Target: DUF4325 domain-containing protein, from a Deltaproteobacteria bacterium. Its sequence: MARRARIWTWDRGNRLLDMDGPAALLAPVLETVLNGGLWREFKKFPSDTLNRLLPRVAVPSNIRRLVEIWIEEHQRAAA

The starting binder, a minibinder of 69 residues: NEKAVSYALAMGEAKDREEFNRLKKEVEREFPPKIADFIISVSPFVADLDDPEDIMELLRLANRVLEEN

Backbone model:
């Protein structure tokens, strides 16, 4: 049921996070991941979670666009 | 786009702060501001990667972003 991922960031260490959890808890982590260039951590976020969080993170516009393209290519919706 | 991708790779592989800053200045001089900002912003992702498949995936996505600009 719950989708959990262990996300590492330099300021929080390893955190076991619920990918369906509140944006208020997840968005700061994703923001750190994207601004810190933590590609392997970024990939742990499901595409639907990324789409939900993206409006709430402060990242450069081109990085936001890169993530949007990633979501398009990796969407889990029925094809 | 090949030149922009090469700079992102070089910046990601920079050995120290001085090399990174030199490359940053070159990028800011050689490219329009939006493109320069992207190269600089994506370079940490390159630095994080050591798997050729991940590197190729990132560079393909980066190239798509660059083509939109």
């Amino acid at each position: 049921m719950a989708r959990r991922a262990r996300i590492w960031t330099w300021d929080r260490g390893n955190r076991l996070l619920d990918m369906d959890g509140p944006a208020a808890l997840l968005a700061p982590v994703l923001e750190t991941v994207l601004n810190g260039g933590l590609w392997r951590e970024f990939k742990k976020f499901p595409s639907d979670t990324l789409n939900r969080l993206l409006p709430r993170v402060a990242v450069p516009s081109n990085i936001r666009r890169l993530v949007e393209i990633w979501i398009e290519e990796h969407q889990r919706a029925a094809a | 786009n090949e030149k922009a991708v090469s700079y992102a790779l070089a910046m990601g592989e920079a050995k120290d702060r001085e090399e990174f800053n030199r490359l940053k200045k070159e990028v800011e001089r050689e490219f329009p501001p939006k493109i320069a900002d992207f190269i600089i912003s994506v370079s940490p992702f390159v630095a994080d990667l050591d798997d050729p498949e991940d590197i190729m995936e990132l560079l393909r996505l980066a190239n798509r972003v660059l083509e939109e600009n």

Every structure, contact and ranking described here is the output of prediction models; none of it has been measured in a laboratory.

## Step 1: S41→N

S41 sits in the binder's third helix, where its small side chain rests against the target's I63. The substitution swaps it for asparagine, which is larger and more polar.

The new design ranks about the same as the starting one, so the start remains the running best. N41 still meets I63, and adds contact with the target's P60 and a hydrogen bond to its N62. The extra polar contact probably adds little overall, and serine already seems adequate here.

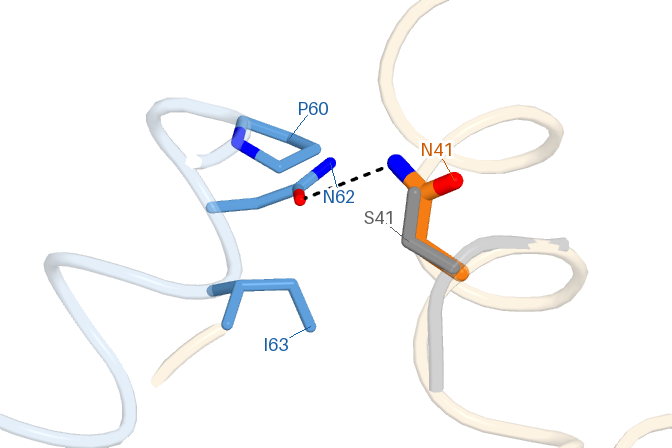
Close-up of S41→N, with the old side chain in gray, the new one in orange and the target's P60, N62 and I63 in blue. Throughout, dashed lines are the polar contacts of just the one model drawn; only those that persist from model to model count as bonds in the text.

## Step 2: F45→I/R60→A/R64→E

F45, in helix 3, lies against the target's L34, G37, L38 and W39. In helix 4, R60 and R64 both form salt bridges with the target's E73, and R64 also covers I69. The substitutions shorten the aromatic residue, remove one positive charge and reverse another.

This version ranks far lower, and the running best stays as it was. The model doesn't place the new side chains reliably, so their contacts can't be described. A likely contributor is charge: E64 would face the target's acidic E73 with a like charge. The three effects can't be separated.

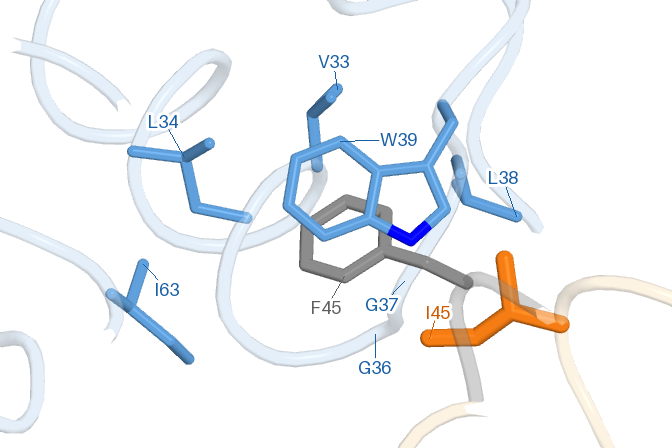
Close-up of F45→I, with the target's V33, L34, G36, G37, L38, W39 and I63.

## Step 3: F38→W/F45→W

Both substitutions enlarge an aromatic residue in helix 3. F38 touches the target's N62 and L66, while F45 covers L34, G37, L38 and W39.

The double change ranks lower, leaving the running best in place. Neither tryptophan gets a dependable position in the model. Both keep the aromatic, greasy character of phenylalanine, so size is the more likely problem, though the pair doesn't show which site suffers.

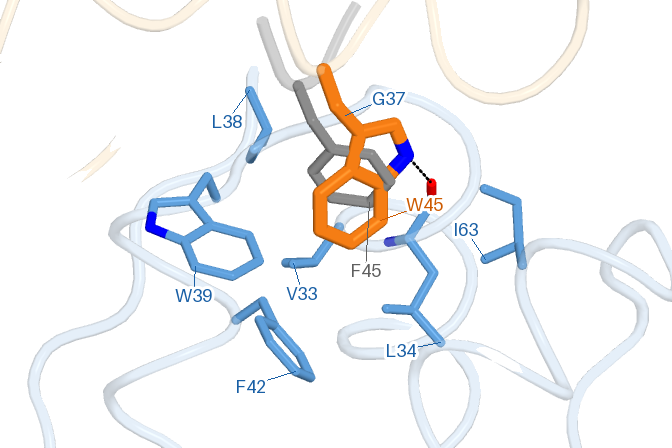
Close-up of F45→W, with the target's V33, L34, G37, L38, W39, F42 and I63.

## Step 4: D48→I/L49→M/D54→E

D48, near the end of helix 3, hydrogen-bonds to the backbone of the target's W39. L49, in the loop that follows, touches the side of the same residue. D54, in helix 4, makes a salt bridge with the target's K43. Here the first becomes greasy, the second more flexible, and the third gains length while keeping its charge.

The result ranks far lower, and the running best is unchanged. No trustworthy contacts are available for the new residues. Isoleucine's side chain cannot hydrogen-bond, so losing D48's polar link is a plausible part of the drop, but the three changes came together.

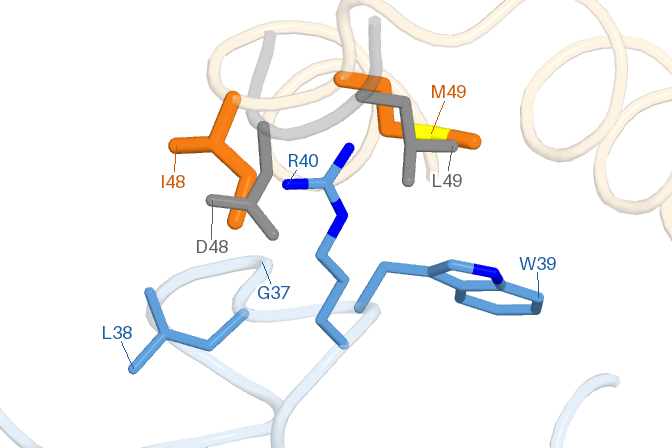
Close-up of D48→I and L49→M, with the target's G37, L38, W39 and R40.

## Step 5: D54→E/R64→K

Both substitutions preserve charge. In the running best, D54 pairs with the target's K43, and R64 pairs with E73 while lying against I69.

This design ranks higher and becomes the running best. E54 keeps the bridge to K43, and K64 keeps both of its predecessor's contacts. Elsewhere, D48 gains a hydrogen bond to the backbone of the target's R40, while E57 loses its contacts with K43 and W70. These mixed shifts don't explain the gain, and nothing here separates the two substitutions.

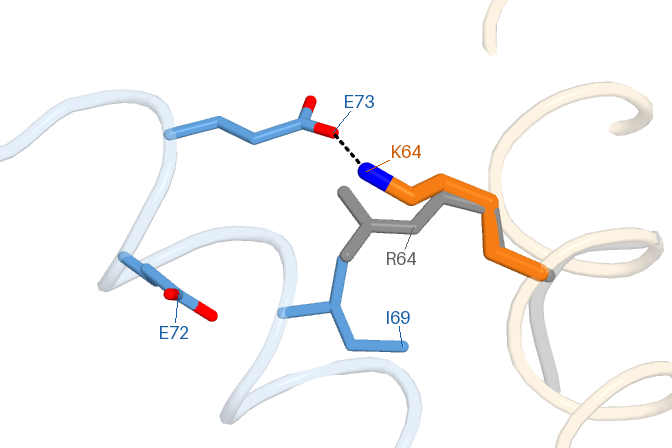
Close-up of R64→K, with the target's I69, E72 and E73.

## Step 6: F45→Q/D48→W/E68→W

F45 now reaches the target's I63 as well as L34, G37, L38 and W39. D48 touches L38 and hydrogen-bonds to the backbone of W39 and R40. E68, near the end of helix 4, forms a salt bridge with the target's R65. The substitutions put a polar residue at the first site and a bulky aromatic at the other two.

The triple change ranks far lower and isn't carried forward. Its side chains have no settled placement in the prediction. Polarity is probably misplaced in both directions: glutamine suits a greasy patch poorly, and tryptophan can't replace the charge of E68.

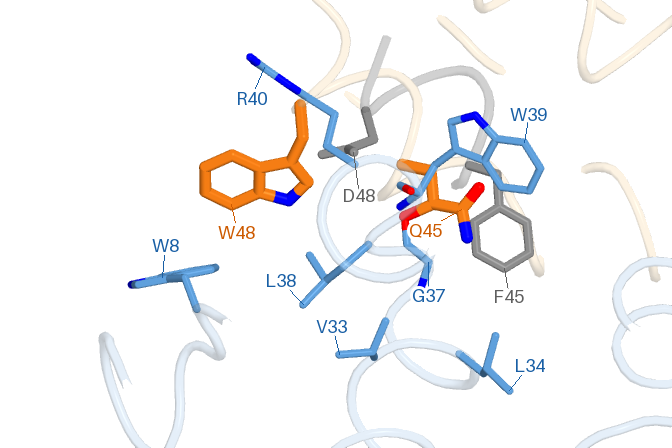
Close-up of F45→Q and D48→W, with the target's W8, V33, L34, G37, L38, W39 and R40.

## Step 7: F38→I/K64→A

F38 touches the target's N62, I63 and L66. K64 lies against I69 and pairs with E73. One substitution replaces an aromatic ring with a smaller, branched side chain; the other trims a long, charged one to a stub.

Together they rank far lower, so the design from step 5 is still the running best. The model offers no reliable view of either new residue. Alanine has no charge with which to answer E73, which likely costs something, but the share due to F38→I remains unknown.

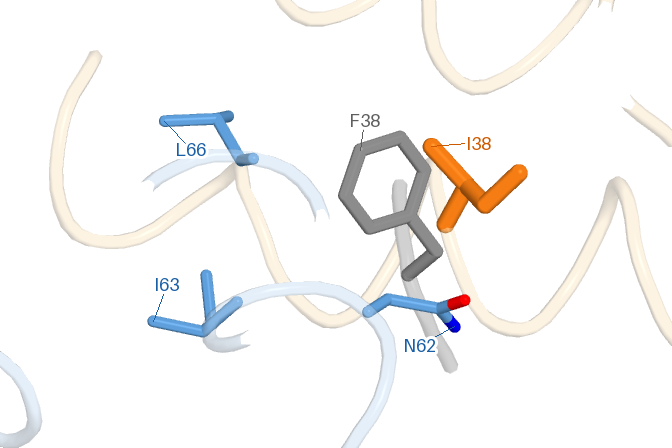
Close-up of F38→I, with the target's N62, I63 and L66.

## Step 8: L61→R/K64→M

L61, in helix 4, sits against two target tryptophans, W39 and W70. One turn along, K64 contacts I69 and pairs with E73. The substitutions put a charge where there was grease, and grease where there was a charge.

The pair ranks far lower and is dropped. With the new side chains unresolved, the reason has to be inferred: methionine can't form K64's salt bridge, and arginine is a poor match for the greasy surroundings of L61.

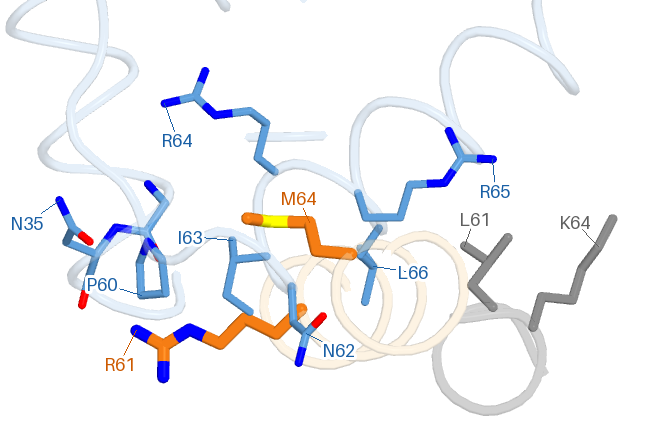
Close-up of L61→R and K64→M, laid onto the earlier design's pose, with the target's L34, N35, P60, N62, I63, R64, R65 and L66.

## Step 9: K64→R

This substitution changes K64 alone, restoring the starting design's arginine while keeping E54. The lysine touches the target's I69 and pairs with E73.

The two versions rank about the same, and the running best keeps its lysine. R64 retains both contacts and adds a salt bridge with the target's E72. The shared positive charge probably matters more here than the choice between the two residues.

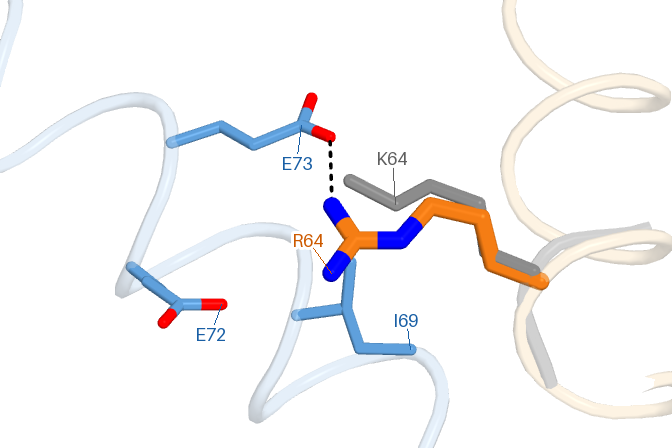
Close-up of K64→R, with the target's I69, E72 and E73.

## Step 10: F45→D/A62→S/K64→F

F45 covers the target's L34, G37, L38, W39 and I63. A62, in helix 4, makes only slight contact with L66, and K64 holds its place against I69 and E73. The substitutions bring in an acid, a small polar residue and an aromatic.

The outcome is a far lower rank, with the running best retained. No firm contacts can be read for the three replacements. A charged aspartate among mostly greasy neighbors is a likely liability, as is the loss of K64's charge.

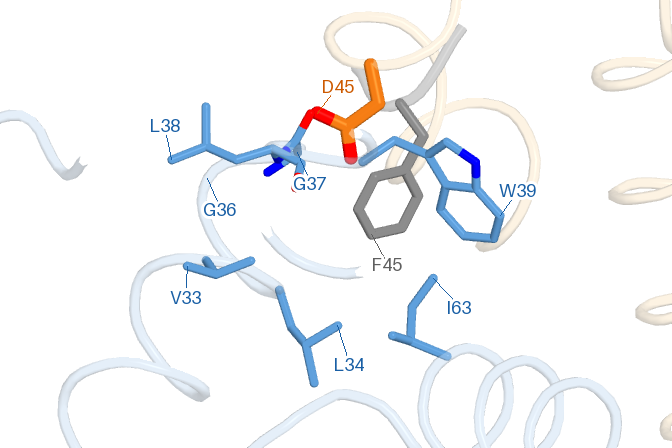
Close-up of F45→D, laid onto the earlier design's pose, with the target's V33, L34, G36, G37, L38, W39 and I63.

## Step 11: R60→Y/K64→Y/E68→L

All three residues lie on helix 4 and carry charges. R60 and K64 pair with the target's E73, and E68 pairs with its R65. Each substitution removes that charge.

This design ranks far lower and is set aside. The new side chains can't be located with confidence. None of them can rebuild a salt bridge, which probably accounts for part of the fall, though the contribution of each site is hidden.

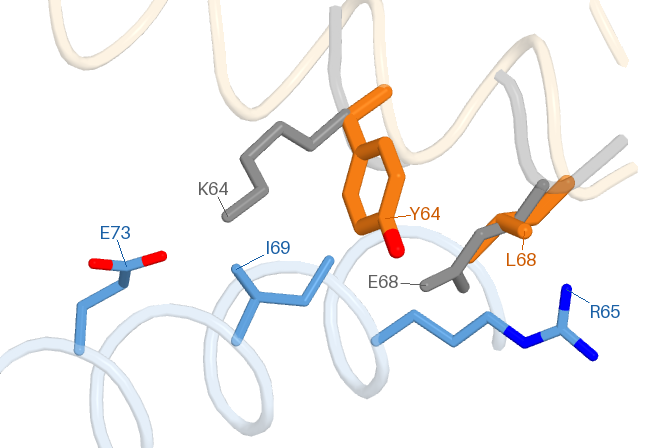
Close-up of K64→Y and E68→L, with the target's R65, I69 and E73.

## Step 12: K34→P

K34 stands at the start of helix 3, just after two prolines. In the running best it only grazes the target's S61 and N62. The substitution makes it a third proline.

The change ranks about the same, and K34 stays. P34 keeps a light touch on N62 alone. With so little contact before or after, this position probably contributes little through its side chain.

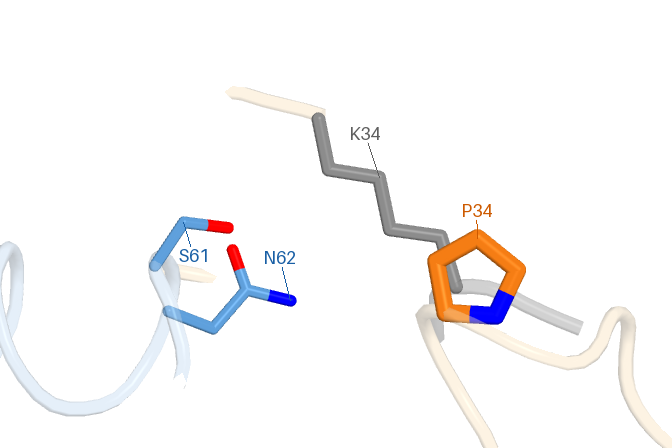
Close-up of K34→P, with the target's S61 and N62.

## Step 13: D51→M/L61→M/A62→Y

D51, in the loop between helices 3 and 4, has no steady contact with the target. L61 rests on W39 and W70, and A62 lightly meets L66. The substitutions make the first two methionine and the third a much larger tyrosine.

The combination ranks far lower, and the running best holds. Its new contacts are too uncertain to list. Crowding by Y62 is one possible cause, but L61→M keeps a greasy side chain and D51 had no contact to lose, so the contacts leave the result largely unexplained.

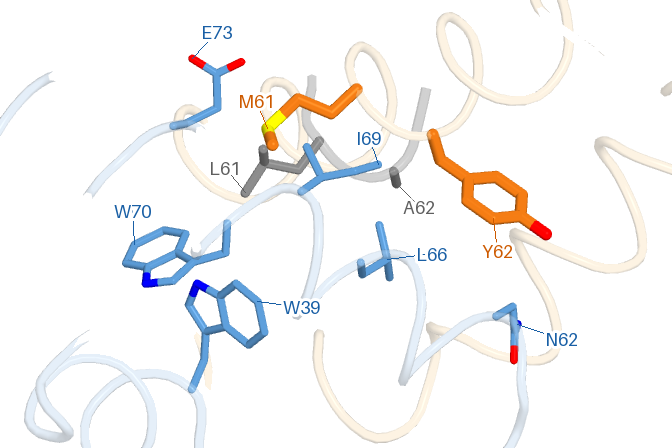
Close-up of L61→M and A62→Y, with the target's W39, N62, L66, I69, W70 and E73.

## Step 14: D48→N/A62→V

D48 touches the target's L38 and hydrogen-bonds to the backbone of W39 and R40. A62 has only its slight contact with L66. One substitution removes a charge but keeps a polar side chain; the other adds a little greasy bulk.

This version ranks higher and becomes the running best. N48 now hydrogen-bonds to the backbone of the target's G36 and G37, while V62 still only brushes L66. E57 also gains a hydrogen bond to W39 and a salt bridge with K43. Asparagine's ability to hydrogen-bond without a charge may suit this site, but the gain belongs to the pair.

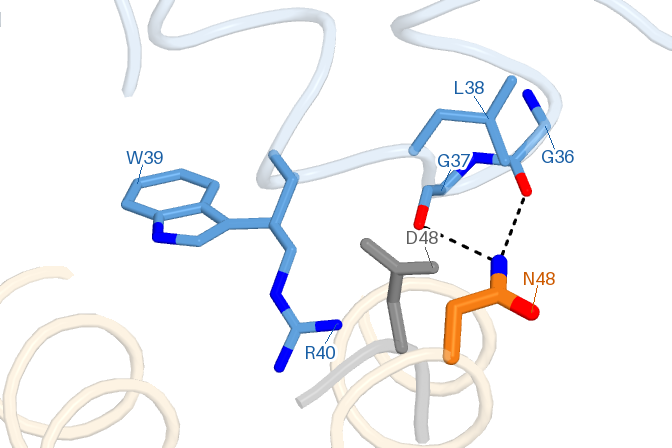
Close-up of D48→N, with the target's G36, G37, L38, W39 and R40.

## Step 15: F38→W/D50→E

F38 meets the target's N62, I63 and L66. D50, in the loop after helix 3, forms a salt bridge with R40. The substitutions enlarge the aromatic and lengthen the acid.

The design ranks lower and isn't kept. W38 still touches N62 and L66 but loses I63, and E50 has only faint contact with R40 in place of the salt bridge. Those losses fit the lower rank, without showing which matters more.

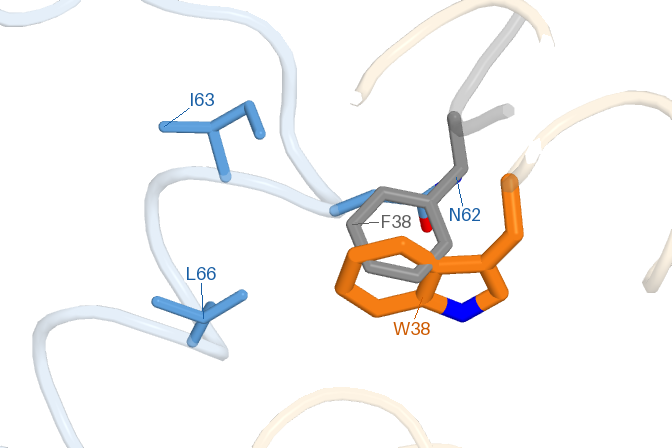
Close-up of F38→W, with the target's N62, I63 and L66.

## Step 16: F38→Y/E57→R

F38 keeps its contacts with the target's N62, I63 and L66. E57, in helix 4, touches W39 and W70, hydrogen-bonds to W39 and pairs with K43. One substitution adds a hydroxyl group to the ring; the other reverses a charge.

The pair ranks far lower, leaving the design from step 14 as the running best. Neither replacement has a pose worth interpreting. Arginine would bring a positive charge towards the target's K43, so repulsion is a likely factor, while the effect of Y38 can't be isolated.

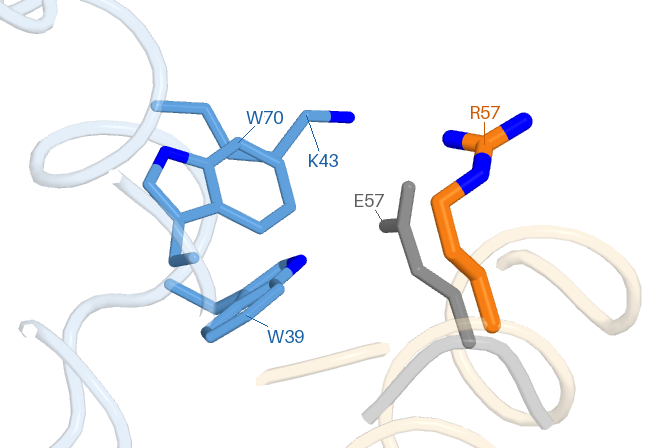
Close-up of E57→R, with the target's W39, K43 and W70.

## Step 17: P44→K

P44 lies in helix 3, next to F45, and makes slight contact with the target's G36 and G37. The single substitution replaces it with a long, positively charged lysine.

The new design ranks higher and becomes the running best. K44 still touches both glycines lightly and now reaches N35 as well. That is a small change, and the contacts alone don't explain the predicted gain.

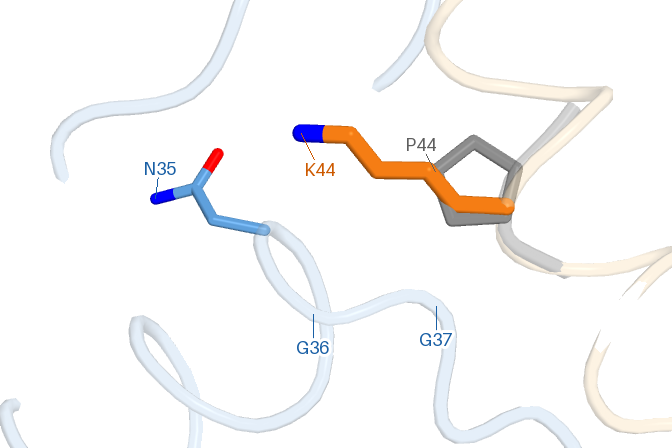
Close-up of P44→K, with the target's N35, G36 and G37.

## Step 18: S6→E/K34→D/F45→M

S6, in the first helix, has no steady contact with the target. K34 only skims S61 and N62. F45 covers L34, G37, L38 and W39. The substitutions add an acid, reverse a charge, and trade an aromatic ring for a flexible greasy chain.

Together they rank higher, giving a new running best. E6 remains without steady contact and D34 lightly touches N62. M45 contacts G37, W39 and L66, while N48 now meets L38 and hydrogen-bonds to the backbone of W39 and R40. Methionine keeps the greasy character this site had, but the improvement can't be assigned to it alone.

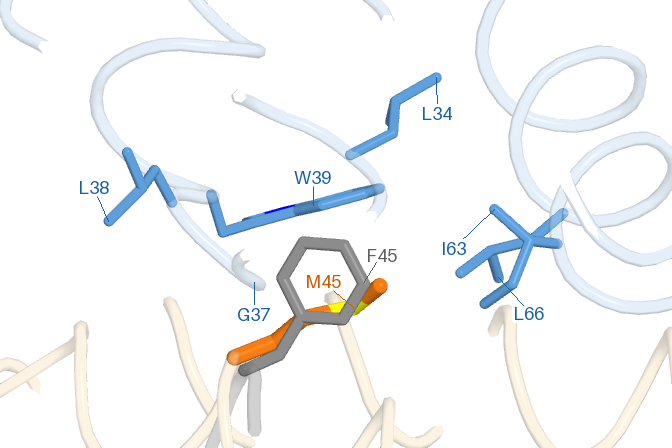
Close-up of F45→M, with the target's L34, G37, L38, W39, I63 and L66.

## Step 19: N48→Y/E54→Y/L61→Y

N48 touches the target's L38 and hydrogen-bonds to the backbone of W39 and R40. E54 pairs with K43, and L61 lies against W70. All three become tyrosine.

This design ranks far lower, so the running best stands. Y61 gains contacts, reaching L66, I69, W70 and E73, with a hydrogen bond to E73. Y48, however, touches L38 and R40 without the backbone hydrogen bonds, and Y54 touches R40 without the bridge to K43. The lost polar links probably outweigh the added contact.

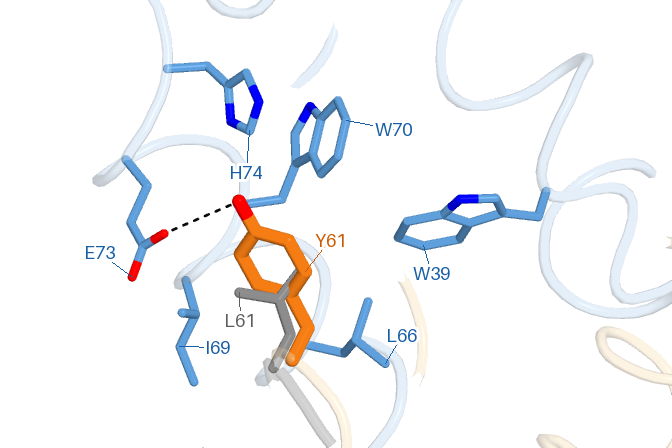
Close-up of L61→Y, with the target's W39, L66, I69, W70, E73 and H74.

## The final design

The overall best is the design from step 18, which ranks far higher than the start: NEKAVEYALAMGEAKDREEFNRLKKEVEREFPPDIADFIISVSKMVANLDDPEEIMELLRLVNKVLEEN

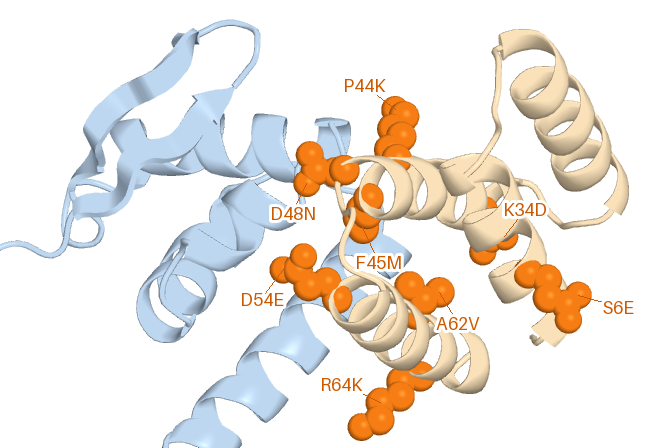
The whole final complex, with the target in pale blue, the binder in pale orange and the side chains that differ from the start as orange spheres.

## What this target wants from a binder

The predictions favor a greasy core with charged partners around it. At position 45, facing the target's G37 and W39, phenylalanine and methionine both serve; isoleucine, tryptophan, glutamine and aspartate appear only in lower-ranked combinations. Position 38 favors phenylalanine against N62 and I63, and tryptophan, isoleucine and tyrosine all fare worse in company. Leucine is the safe choice at 61, beside W70.

On helix 4, position 64 needs a positive charge for the target's E73: lysine and arginine rank alike, while acidic, small or uncharged replacements occur only in poor combinations. Keeping R60 for E73 and E68 for R65 is also prudent. An acid at 54 matches K43, and reversing E57 is best avoided.

Position 48 favors a small polar side chain that can hydrogen-bond to the target's backbone. Aspartate and asparagine both appear in strong designs; isoleucine, tryptophan and tyrosine don't. Lysine at 44 is the one gain tied to a single substitution, while 34 and 41 tolerate change.

Most of the failures combined several substitutions, so the verdicts on individual residues are leanings rather than rules. Above all, the predictions favor keeping charge where it has a partner and grease where the target is greasy, and they warn that extra contact doesn't by itself make a better design.